Edits to a nanobody modelled against a DUF971 domain-containing protein

The target, a DUF971 domain-containing protein from an Acidimicrobiia bacterium: MSTFPQRIEVNEGTRVDITWDDGTETSYPARQLRVACMCAGCREPVGQAALQALLAGDDPITITETALVGGYALRFVFGPDGHGTGVYPLEDLRAMTESTAQ

The starting nanobody: QVQLQESGGGLVQAGGSLRLSCAASGRISSIAETAWFRQTPGKEREFVAAIDLKADTILYADSVKGRLTISRGNAKNTVSLQMNVLKPDDTAVYYCAAVELEGLTYDFYWGQGTQVTVSS

Co-folded model of the target and the binder:
């Protein structure tokens, strides 16, 4: 079966829900997505330190914007830090929920 | 609420050309993007090309750059895929997709597909 989405929605700003064309549904907490960001900045020590400071704070991690990149990937803008440089291929999002590790 | 119909598929010799069309009907005013995907049996659906209907920006998969061209068709509410220098590896069912965006929610609509077969 195909692994492409039929519906993608952001619920309460804290969760992304995807209904796939094979009928399965997956859900991604915004916090999990923020931790999983693979952008160049997040790979640097200063970017990781900023992430750890964010995670230690009291504010919930949210998604404030989404963009579909060419039908194959999503980009999110996170709050409260405004981070928006990560790209999440749909294929990788599907594989992410099949793992119990972050 | 959005219906898509592909046409233009068929059998062609390697090195040949085909032109696919996708006609959209229904509540099409909310459609933000139209794309082509393809699928061979036993494999996952592969992105081919997309056109952002508001910005008129276009994106291609690397495997098809320079050979396939997506464009708005001459007929109302159509998008075309011109396929040149076809290879046996291009053999697949080609699907048109439309993407509706409302708020932060994406809904995807798919056509029935049209078979393209490239023989050597």
């Amino acid at each position: 079966m195909s692994t492409f989405p039929q519906r993608i929605e952001v619920n309460e700003g804290t969760r992304v829900d995807i209904t796939w064309d094979d009928g399965t549904e997956t859900s991604y907490p915004a916090r999990q997505l923020r931790v999983a960001c693979m952008c160049a900045g997040c790979r640097e020590p200063v970017g990781q330190a900023a992430l750890q400071a964010l995670l230690a704070g009291d504010d919930p991690i949210t998604i404030t914007e989404t963009a579909l990149v060419g039908g194959y990937a999503l980009r999110f803008v996170f709050g409260p830090d405004g981070h928006g440089t990560g790209v999440y291929p749909l294929e990788d999002l599907r594989a992410m929920t099949e793992s119990t590790a972050q | 609420q959005v219906q898509l119909q592909e046409s233009g598929g068929g059998l062609v010799q390697a090195g040949g050309s085909l032109r696919l069309s996708c006609a959209a009907s229904g509540r099409i005013s909310s459609i933000a993007e139209t794309a082509w995907f393809r699928q061979t049996p036993g494999k996952e659906r592969e992105f081919v090309a997309a056109i952002d209907l508001k910005a008129d920006t276009i994106l291609y998969a690397d495997s098809v750059k320079g050979r396939l061209t997506i464009s708005r068709g001459n007929a109302k509410n159509t998008v075309s895929l011109q396929m040149n220098v076809l290879k046996p590896d291009d053999t697949a069912v080609y699907y048109c997709a439309a993407v509706e965006l409302e708020g932060l929610t994406y809904d995807f609509y798919w056509g029935q597909g049209t078979q393209v077969t490239v023989s050597s």

The site comprises the target's N-terminus and first strand, through Val10, a strand and loop from Thr66 to Tyr72, and nearby helical residues. The binder's CDR3 runs along the first strand, with Tyr106 and Phe108 making backbone hydrogen bonds to target Ile8 and Gln6. Binder framework residues Phe37 and Trp110 rest against target Phe4. Numbering is sequential along each chain and follows no antibody scheme.

All structures and binding effects here are model predictions, not experimental observations. Each mutant is built on and compared with the baseline, the best design at that point.

1. With asparagine in place of Tyr106 and tyrosine in place of Phe108, the mutant ranks far lower, and the starting design remains the baseline. The model finds no dependable binding position. Both original rings lie against target Ile8 and Leu68, a nonpolar surface that small, polar asparagine probably covers poorly, although the two edits are not separated here.

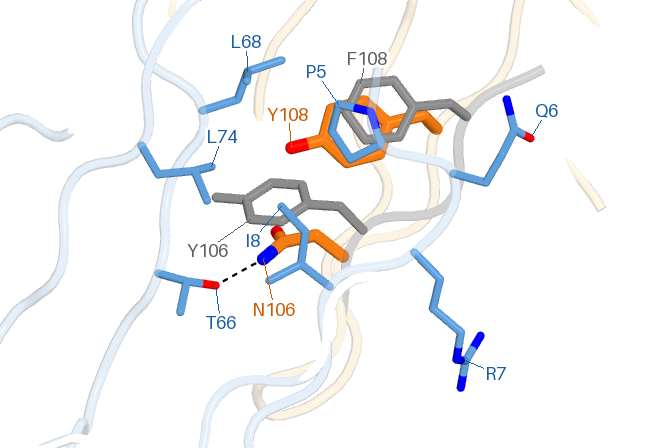
Asparagine 106 and tyrosine 108 near target Gln6, Ile8 and Leu68, with old side chains gray, new ones orange and target residues blue. Dashes in these pictures mark polar contacts in a single prediction; the text counts only contacts that most of the models share.

2. Isoleucine in place of Thr105, together with tyrosine in place of Phe108, improves the modelled interface, and this mutant becomes the baseline. Ile105 touches target Arg7 and Glu9 as threonine did, perhaps fitting their aliphatic stems better. Tyr108 keeps the backbone bond to target Gln6, leaves Leu68 and gains a hydrogen bond to the Gly71 backbone, presumably through its hydroxyl. Elsewhere, binder Glu33 reaches target Gly70, while binder Leu104 loses its packing. Either edit could account for the gain.

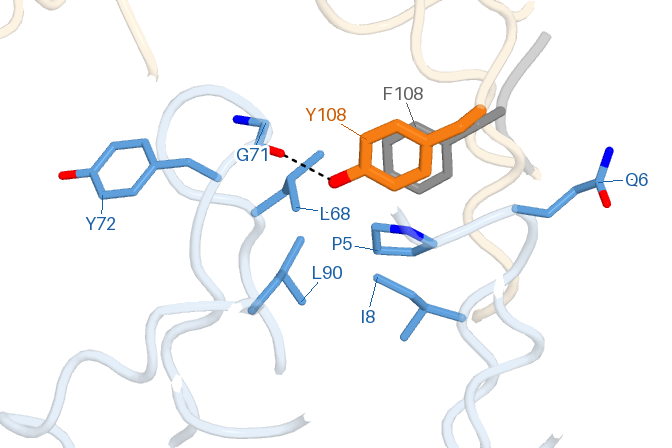
Tyrosine in place of Phe108, with target Pro5, Gln6, Ile8 and Gly71.

3. Leucine in place of Ile105 makes the design much less likely to bind, by the model, and is dropped. Leucine still meets target Arg7 and Glu9, and the only lost contact is between binder Leu59 and target Tyr72, which hardly explains so large a fall. Isoleucine branches next to the backbone and favors an extended strand, so side-chain shape may matter here.

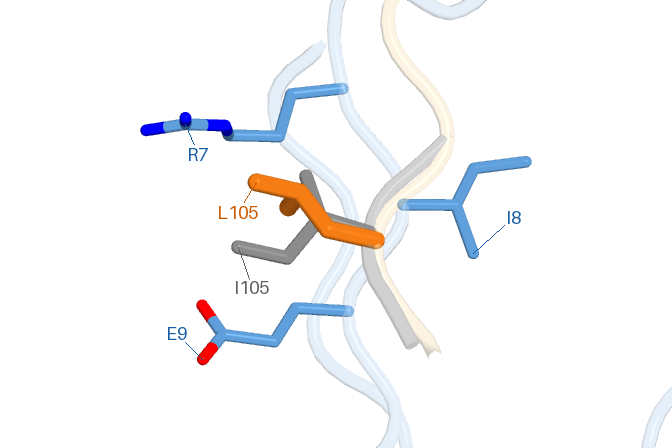
Leucine in place of Ile105, with target Arg7, Ile8 and Glu9.

4. Under tryptophan in place of Tyr106 and asparagine in place of Tyr108, the modelled interface deteriorates sharply, and neither edit is kept. No convincing complex emerges. In the baseline, these tyrosines flank target Ile8 and hydrogen-bond to the backbones of Thr66 and Gly71, respectively. The pair of edits removes both hydroxyls and the ring at 108, so the cause is ambiguous.

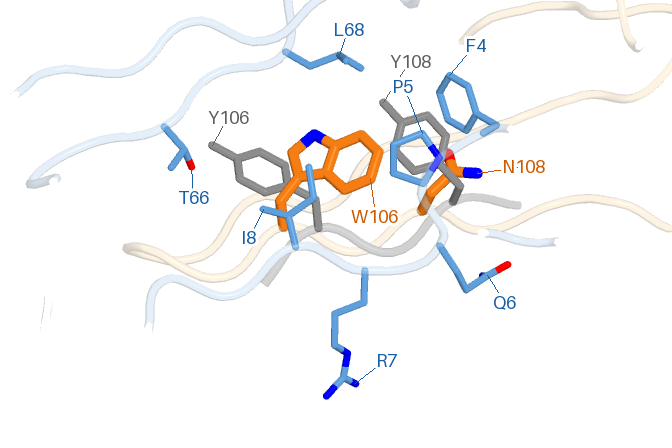
Tryptophan 106 and asparagine 108, with target Pro5, Ile8, Thr66 and Leu68.

5. A mutant with serine in place of Val99 ranks far lower and is set aside. Valine, early in CDR3, sits against target Leu68; with serine, the model cannot place the binder reliably. A small polar group is probably a poor partner for that leucine, and valine may also support the loop's shape.

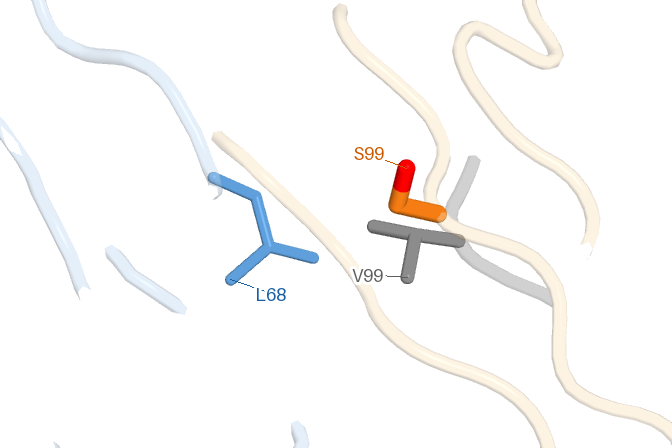
Serine in place of Val99, with target Leu68.

6. Arginine in place of Ile105, combined with tyrosine in place of Asp107, leaves the design far less likely to bind, by the model, so the baseline stands. Arg105 forms a salt bridge with target Glu9 but no longer touches Arg7, and Tyr107 merely leans on Arg7 where aspartate paired with its charge. The new bridge evidently does not compensate, perhaps because it brings a positive charge near an arginine that has lost its partner.

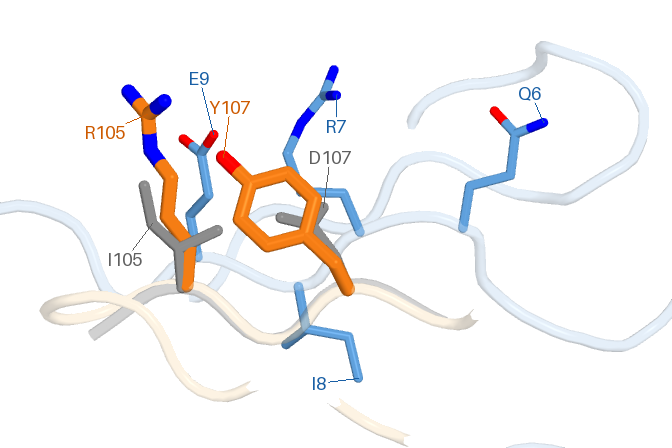
Arginine 105 and tyrosine 107, with target Arg7 and Glu9.

7. With glycine in place of Ala35 and tryptophan in place of Tyr106, the mutant ranks higher, and both edits enter the baseline. Trp106 gives up the hydrogen bond to target Thr66 but keeps the backbone pairing with Ile8, and its larger ring reaches Val10 as well as Ile8, Thr66 and Leu68. Ala35 in CDR1 only grazed target Gly70, and glycine makes no lasting contact. Binder Phe37 and Leu104 gain packing on target Gly71 and Val10, respectively. Broader nonpolar coverage is a plausible explanation, though glycine may contribute by making room.

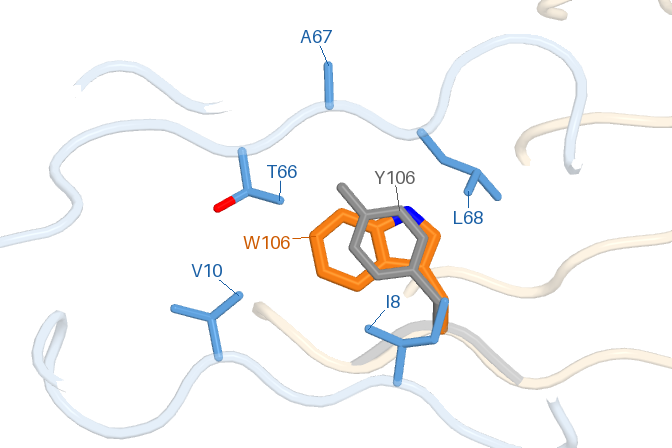
Tryptophan in place of Tyr106, with target Ile8, Val10, Thr66 and Leu68.

8. Glutamate in place of Asp52 leaves the modelled interface about as good as before and is not adopted. The aspartate, in CDR2, has no persistent target contact, whereas the longer glutamate hydrogen-bonds to the backbone of target Gly70. The cost of ordering and desolvating a flexible, charged side chain may cancel the benefit.

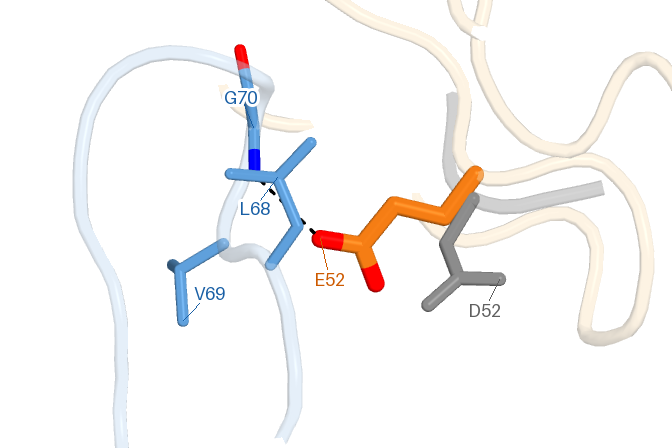
Glutamate in place of Asp52, with target Leu68, Val69 and Gly70.

9. Tyrosine in place of Asp107, this time alone, ranks lower and is discarded. The salt bridge with target Arg7 gives way to simple packing, and binder Leu104 slips off target Val10. Arg7 thus appears better served by an opposite charge than by an aromatic ring.

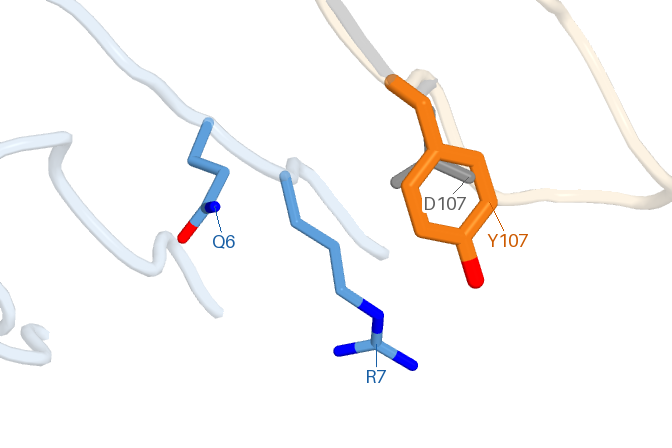
Tyrosine in place of Asp107, with target Gln6 and Arg7.

10. The modelled interface deteriorates with isoleucine in place of Leu104 and threonine in place of Ile105, and the baseline is retained. Ile104 preserves the backbone bond and packing with target Val10 and adds contact with Glu9. Thr105 keeps target Arg7 but loses Glu9. The result fits a preference for isoleucine at 105, without isolating it.

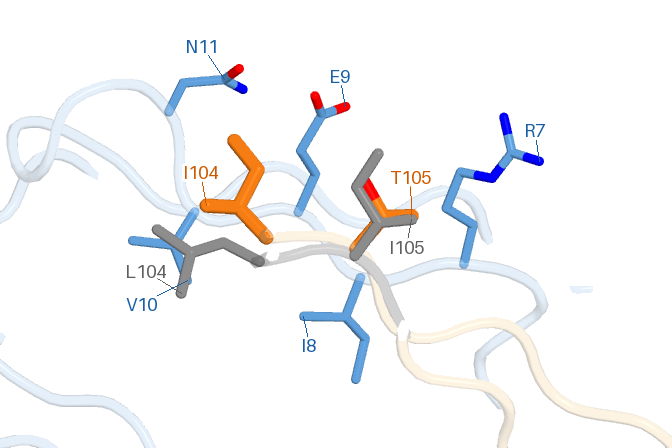
Isoleucine 104 and threonine 105, with target Arg7, Glu9 and Val10.

11. Tyrosine in place of Ile105 plus valine in place of Tyr108 ranks far lower, and neither edit goes forward. The binder's placement becomes uncertain. Valine lacks the reach and hydroxyl with which Tyr108 engages target Phe4, Pro5 and Gly71, and a bulky ring at 105 may fit badly over target Arg7 and Glu9. Either could be responsible.

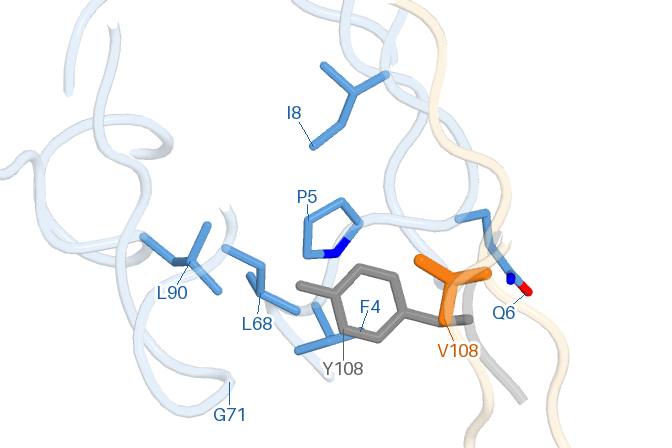
Valine in place of Tyr108, with target Phe4, Pro5, Ile8 and Gly71.

12. With serine in place of Tyr108, the design is much less likely to bind, by the model, and the edit is rejected. No well-defined complex is predicted. Serine retains a hydroxyl, but is probably too short to reach target Gly71 or fill the space among Phe4, Pro5 and Ile8.

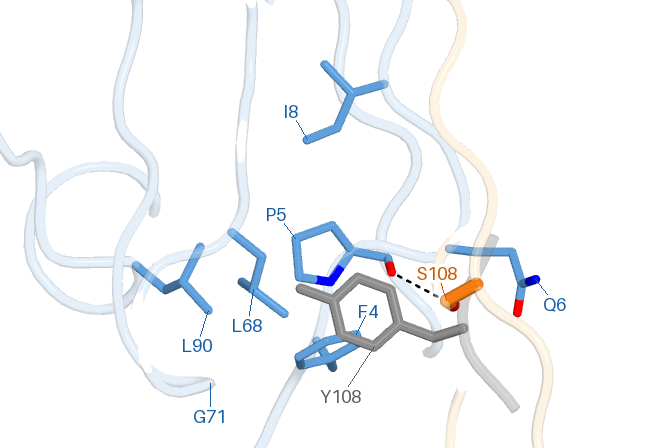
Serine in place of Tyr108, with target Phe4, Pro5, Ile8 and Gly71.

13. Asparagine in place of Glu33 and glutamine in place of Leu59 together rank far lower, leaving the baseline unchanged. The model no longer settles on a binding arrangement. Glu33 in CDR1 had hydrogen-bonded to the backbones of target Gly70 and Gly71, while Leu59 in CDR2 lay against Val69. Both edits may disturb the hold on this loop, and their shares are unknown.

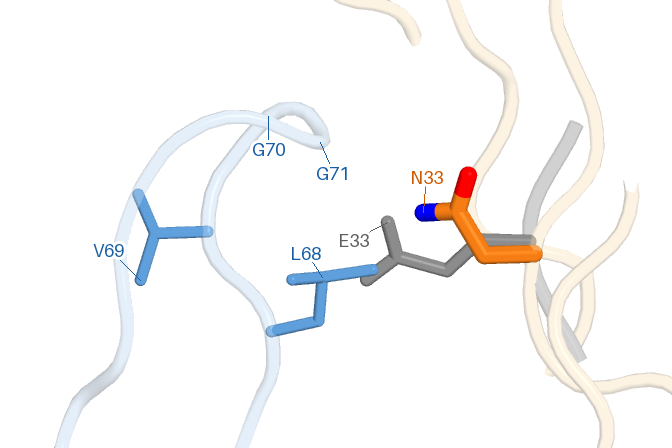
Asparagine in place of Glu33, with target Val69, Gly70 and Gly71.

14. Given asparagine in place of Leu104, the mutant ranks about level with the baseline, which is kept. Asparagine makes the same backbone hydrogen bond and packing contact with target Val10. This position seems to contribute mainly through its backbone, which would explain why a polar side chain is tolerated.

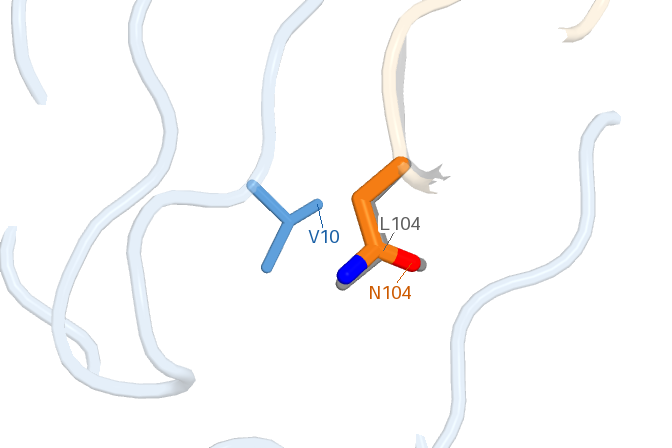
Asparagine in place of Leu104, with target Val10.

15. When the binder carries valine in place of Glu33 and glycine in place of Asp107, the modelled interface deteriorates severely, and both edits are abandoned. There is no trustworthy structure to inspect. Valine cannot make glutamate's hydrogen bonds to the target loop, while glycine removes the charge facing target Arg7 and may loosen CDR3. Losing Asp107 was already costly in mutant 9, so valine cannot be judged separately.

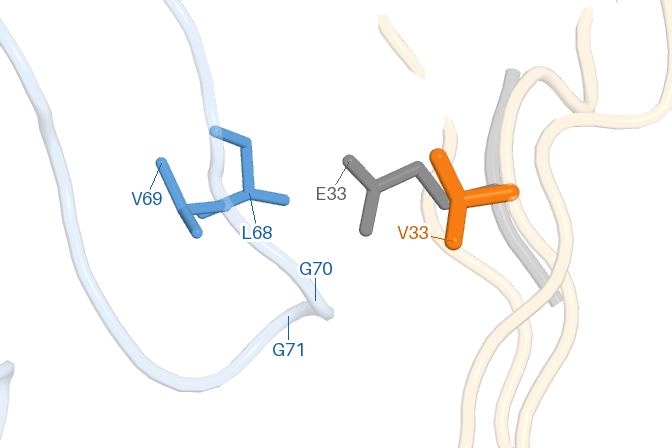
Valine in place of Glu33, overlaid on the baseline complex, with target Gly70 and Gly71.

16. Threonine in place of Glu33 makes the design more likely to bind, by the model, and yields a new baseline. Thr33 stays against target Gly70 but gives up the hydrogen bonds to Gly70 and Gly71. Binder Asp52 now bonds to the Gly70 backbone, while binder Phe47 loses contact with that glycine. A shorter, neutral residue may let Asp52 approach without a competing negative charge.

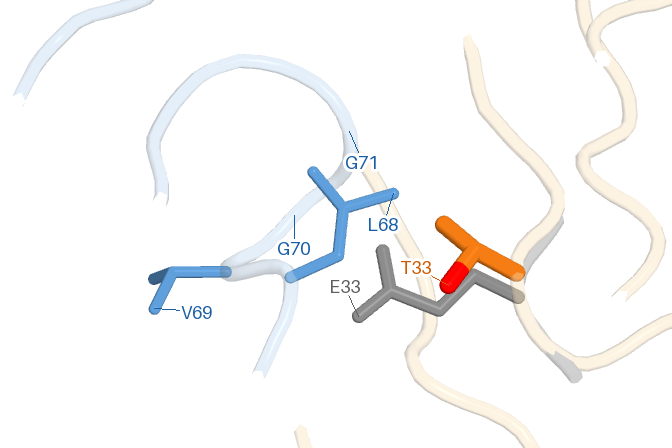
Threonine in place of Glu33, with target Val69, Gly70 and Gly71.

17. The mutant with asparagine in place of Asp52 and valine in place of Ile105 ranks far lower and is not retained. Although both edits are conservative, the predicted complex becomes unreliable. Asparagine may alter the hydrogen bond to target Gly70, and valine offers less surface to target Arg7 and Glu9. Neither effect is isolated.

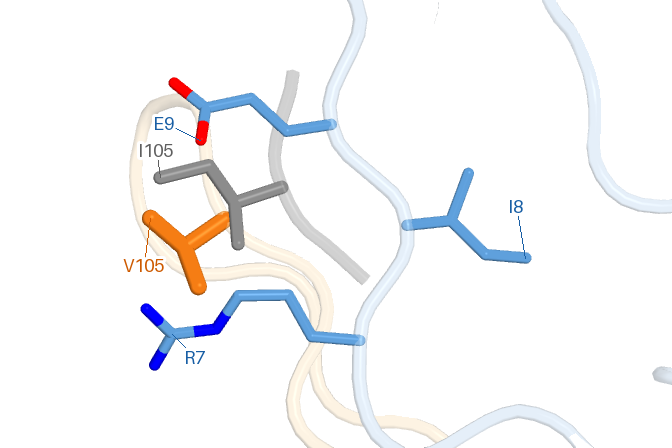
Valine in place of Ile105, overlaid on the baseline complex, with target Arg7, Ile8 and Glu9.

18. Phenylalanine in place of Tyr108 causes the modelled interface to deteriorate sharply, so tyrosine stays. Removing just the hydroxyl leaves the model unsure where the binder sits, which points to the hydrogen bond with target Gly71. The starting design did form a modelled complex with Phe108, so this dependence may have arisen with the other edits.

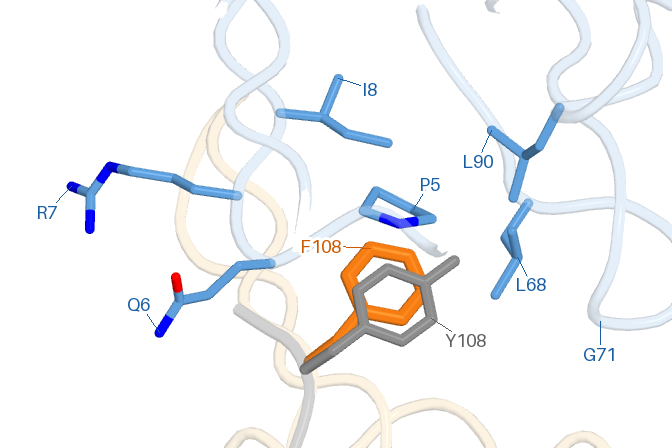
Phenylalanine in place of Tyr108, with target Pro5, Ile8, Leu68 and Gly71.

Mutant 16 is the best design overall. It carries Thr33, Gly35, Ile105, Trp106 and Tyr108, ranks far higher than the start and has a confidently predicted interface.

The final sequence: QVQLQESGGGLVQAGGSLRLSCAASGRISSIATTGWFRQTPGKEREFVAAIDLKADTILYADSVKGRLTISRGNAKNTVSLQMNVLKPDDTAVYYCAAVELEGLIWDYYWGQGTQVTVSS

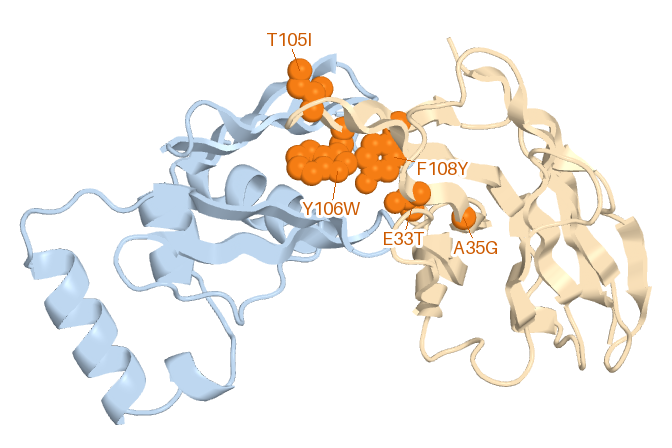
The final complex, with the target pale blue, the binder pale orange and side chains that differ from the start as orange spheres.

Against this target, the predictions favor a CDR3 that pairs with the first strand through backbone bonds from binder positions 104, 106 and 108 to target Val10, Ile8 and Gln6. Position 106 suits a large aromatic over target Ile8 and Leu68, with binder Val99 adding nonpolar contact to Leu68. Position 108 needs tyrosine in the final setting, its ring against target Phe4, Pro5 and Ile8 and its hydroxyl toward Gly71. Isoleucine is preferred at 105, over target Arg7 and Glu9, and aspartate at 107, opposite Arg7. Position 104 accepts leucine or asparagine.

Around target Gly70, the predictions favor compact, neutral threonine at binder position 33, which appears to leave Asp52 free to bond with the loop backbone. Binder framework aromatics Phe37, Phe47 and Trp110 cover target Phe4 and Tyr72. The edits to avoid are those that shrink or dehydroxylate Tyr108, put serine at 99 or leucine at 105, or remove the charge at 107. A new hydrogen bond or salt bridge does not by itself ensure better predicted binding.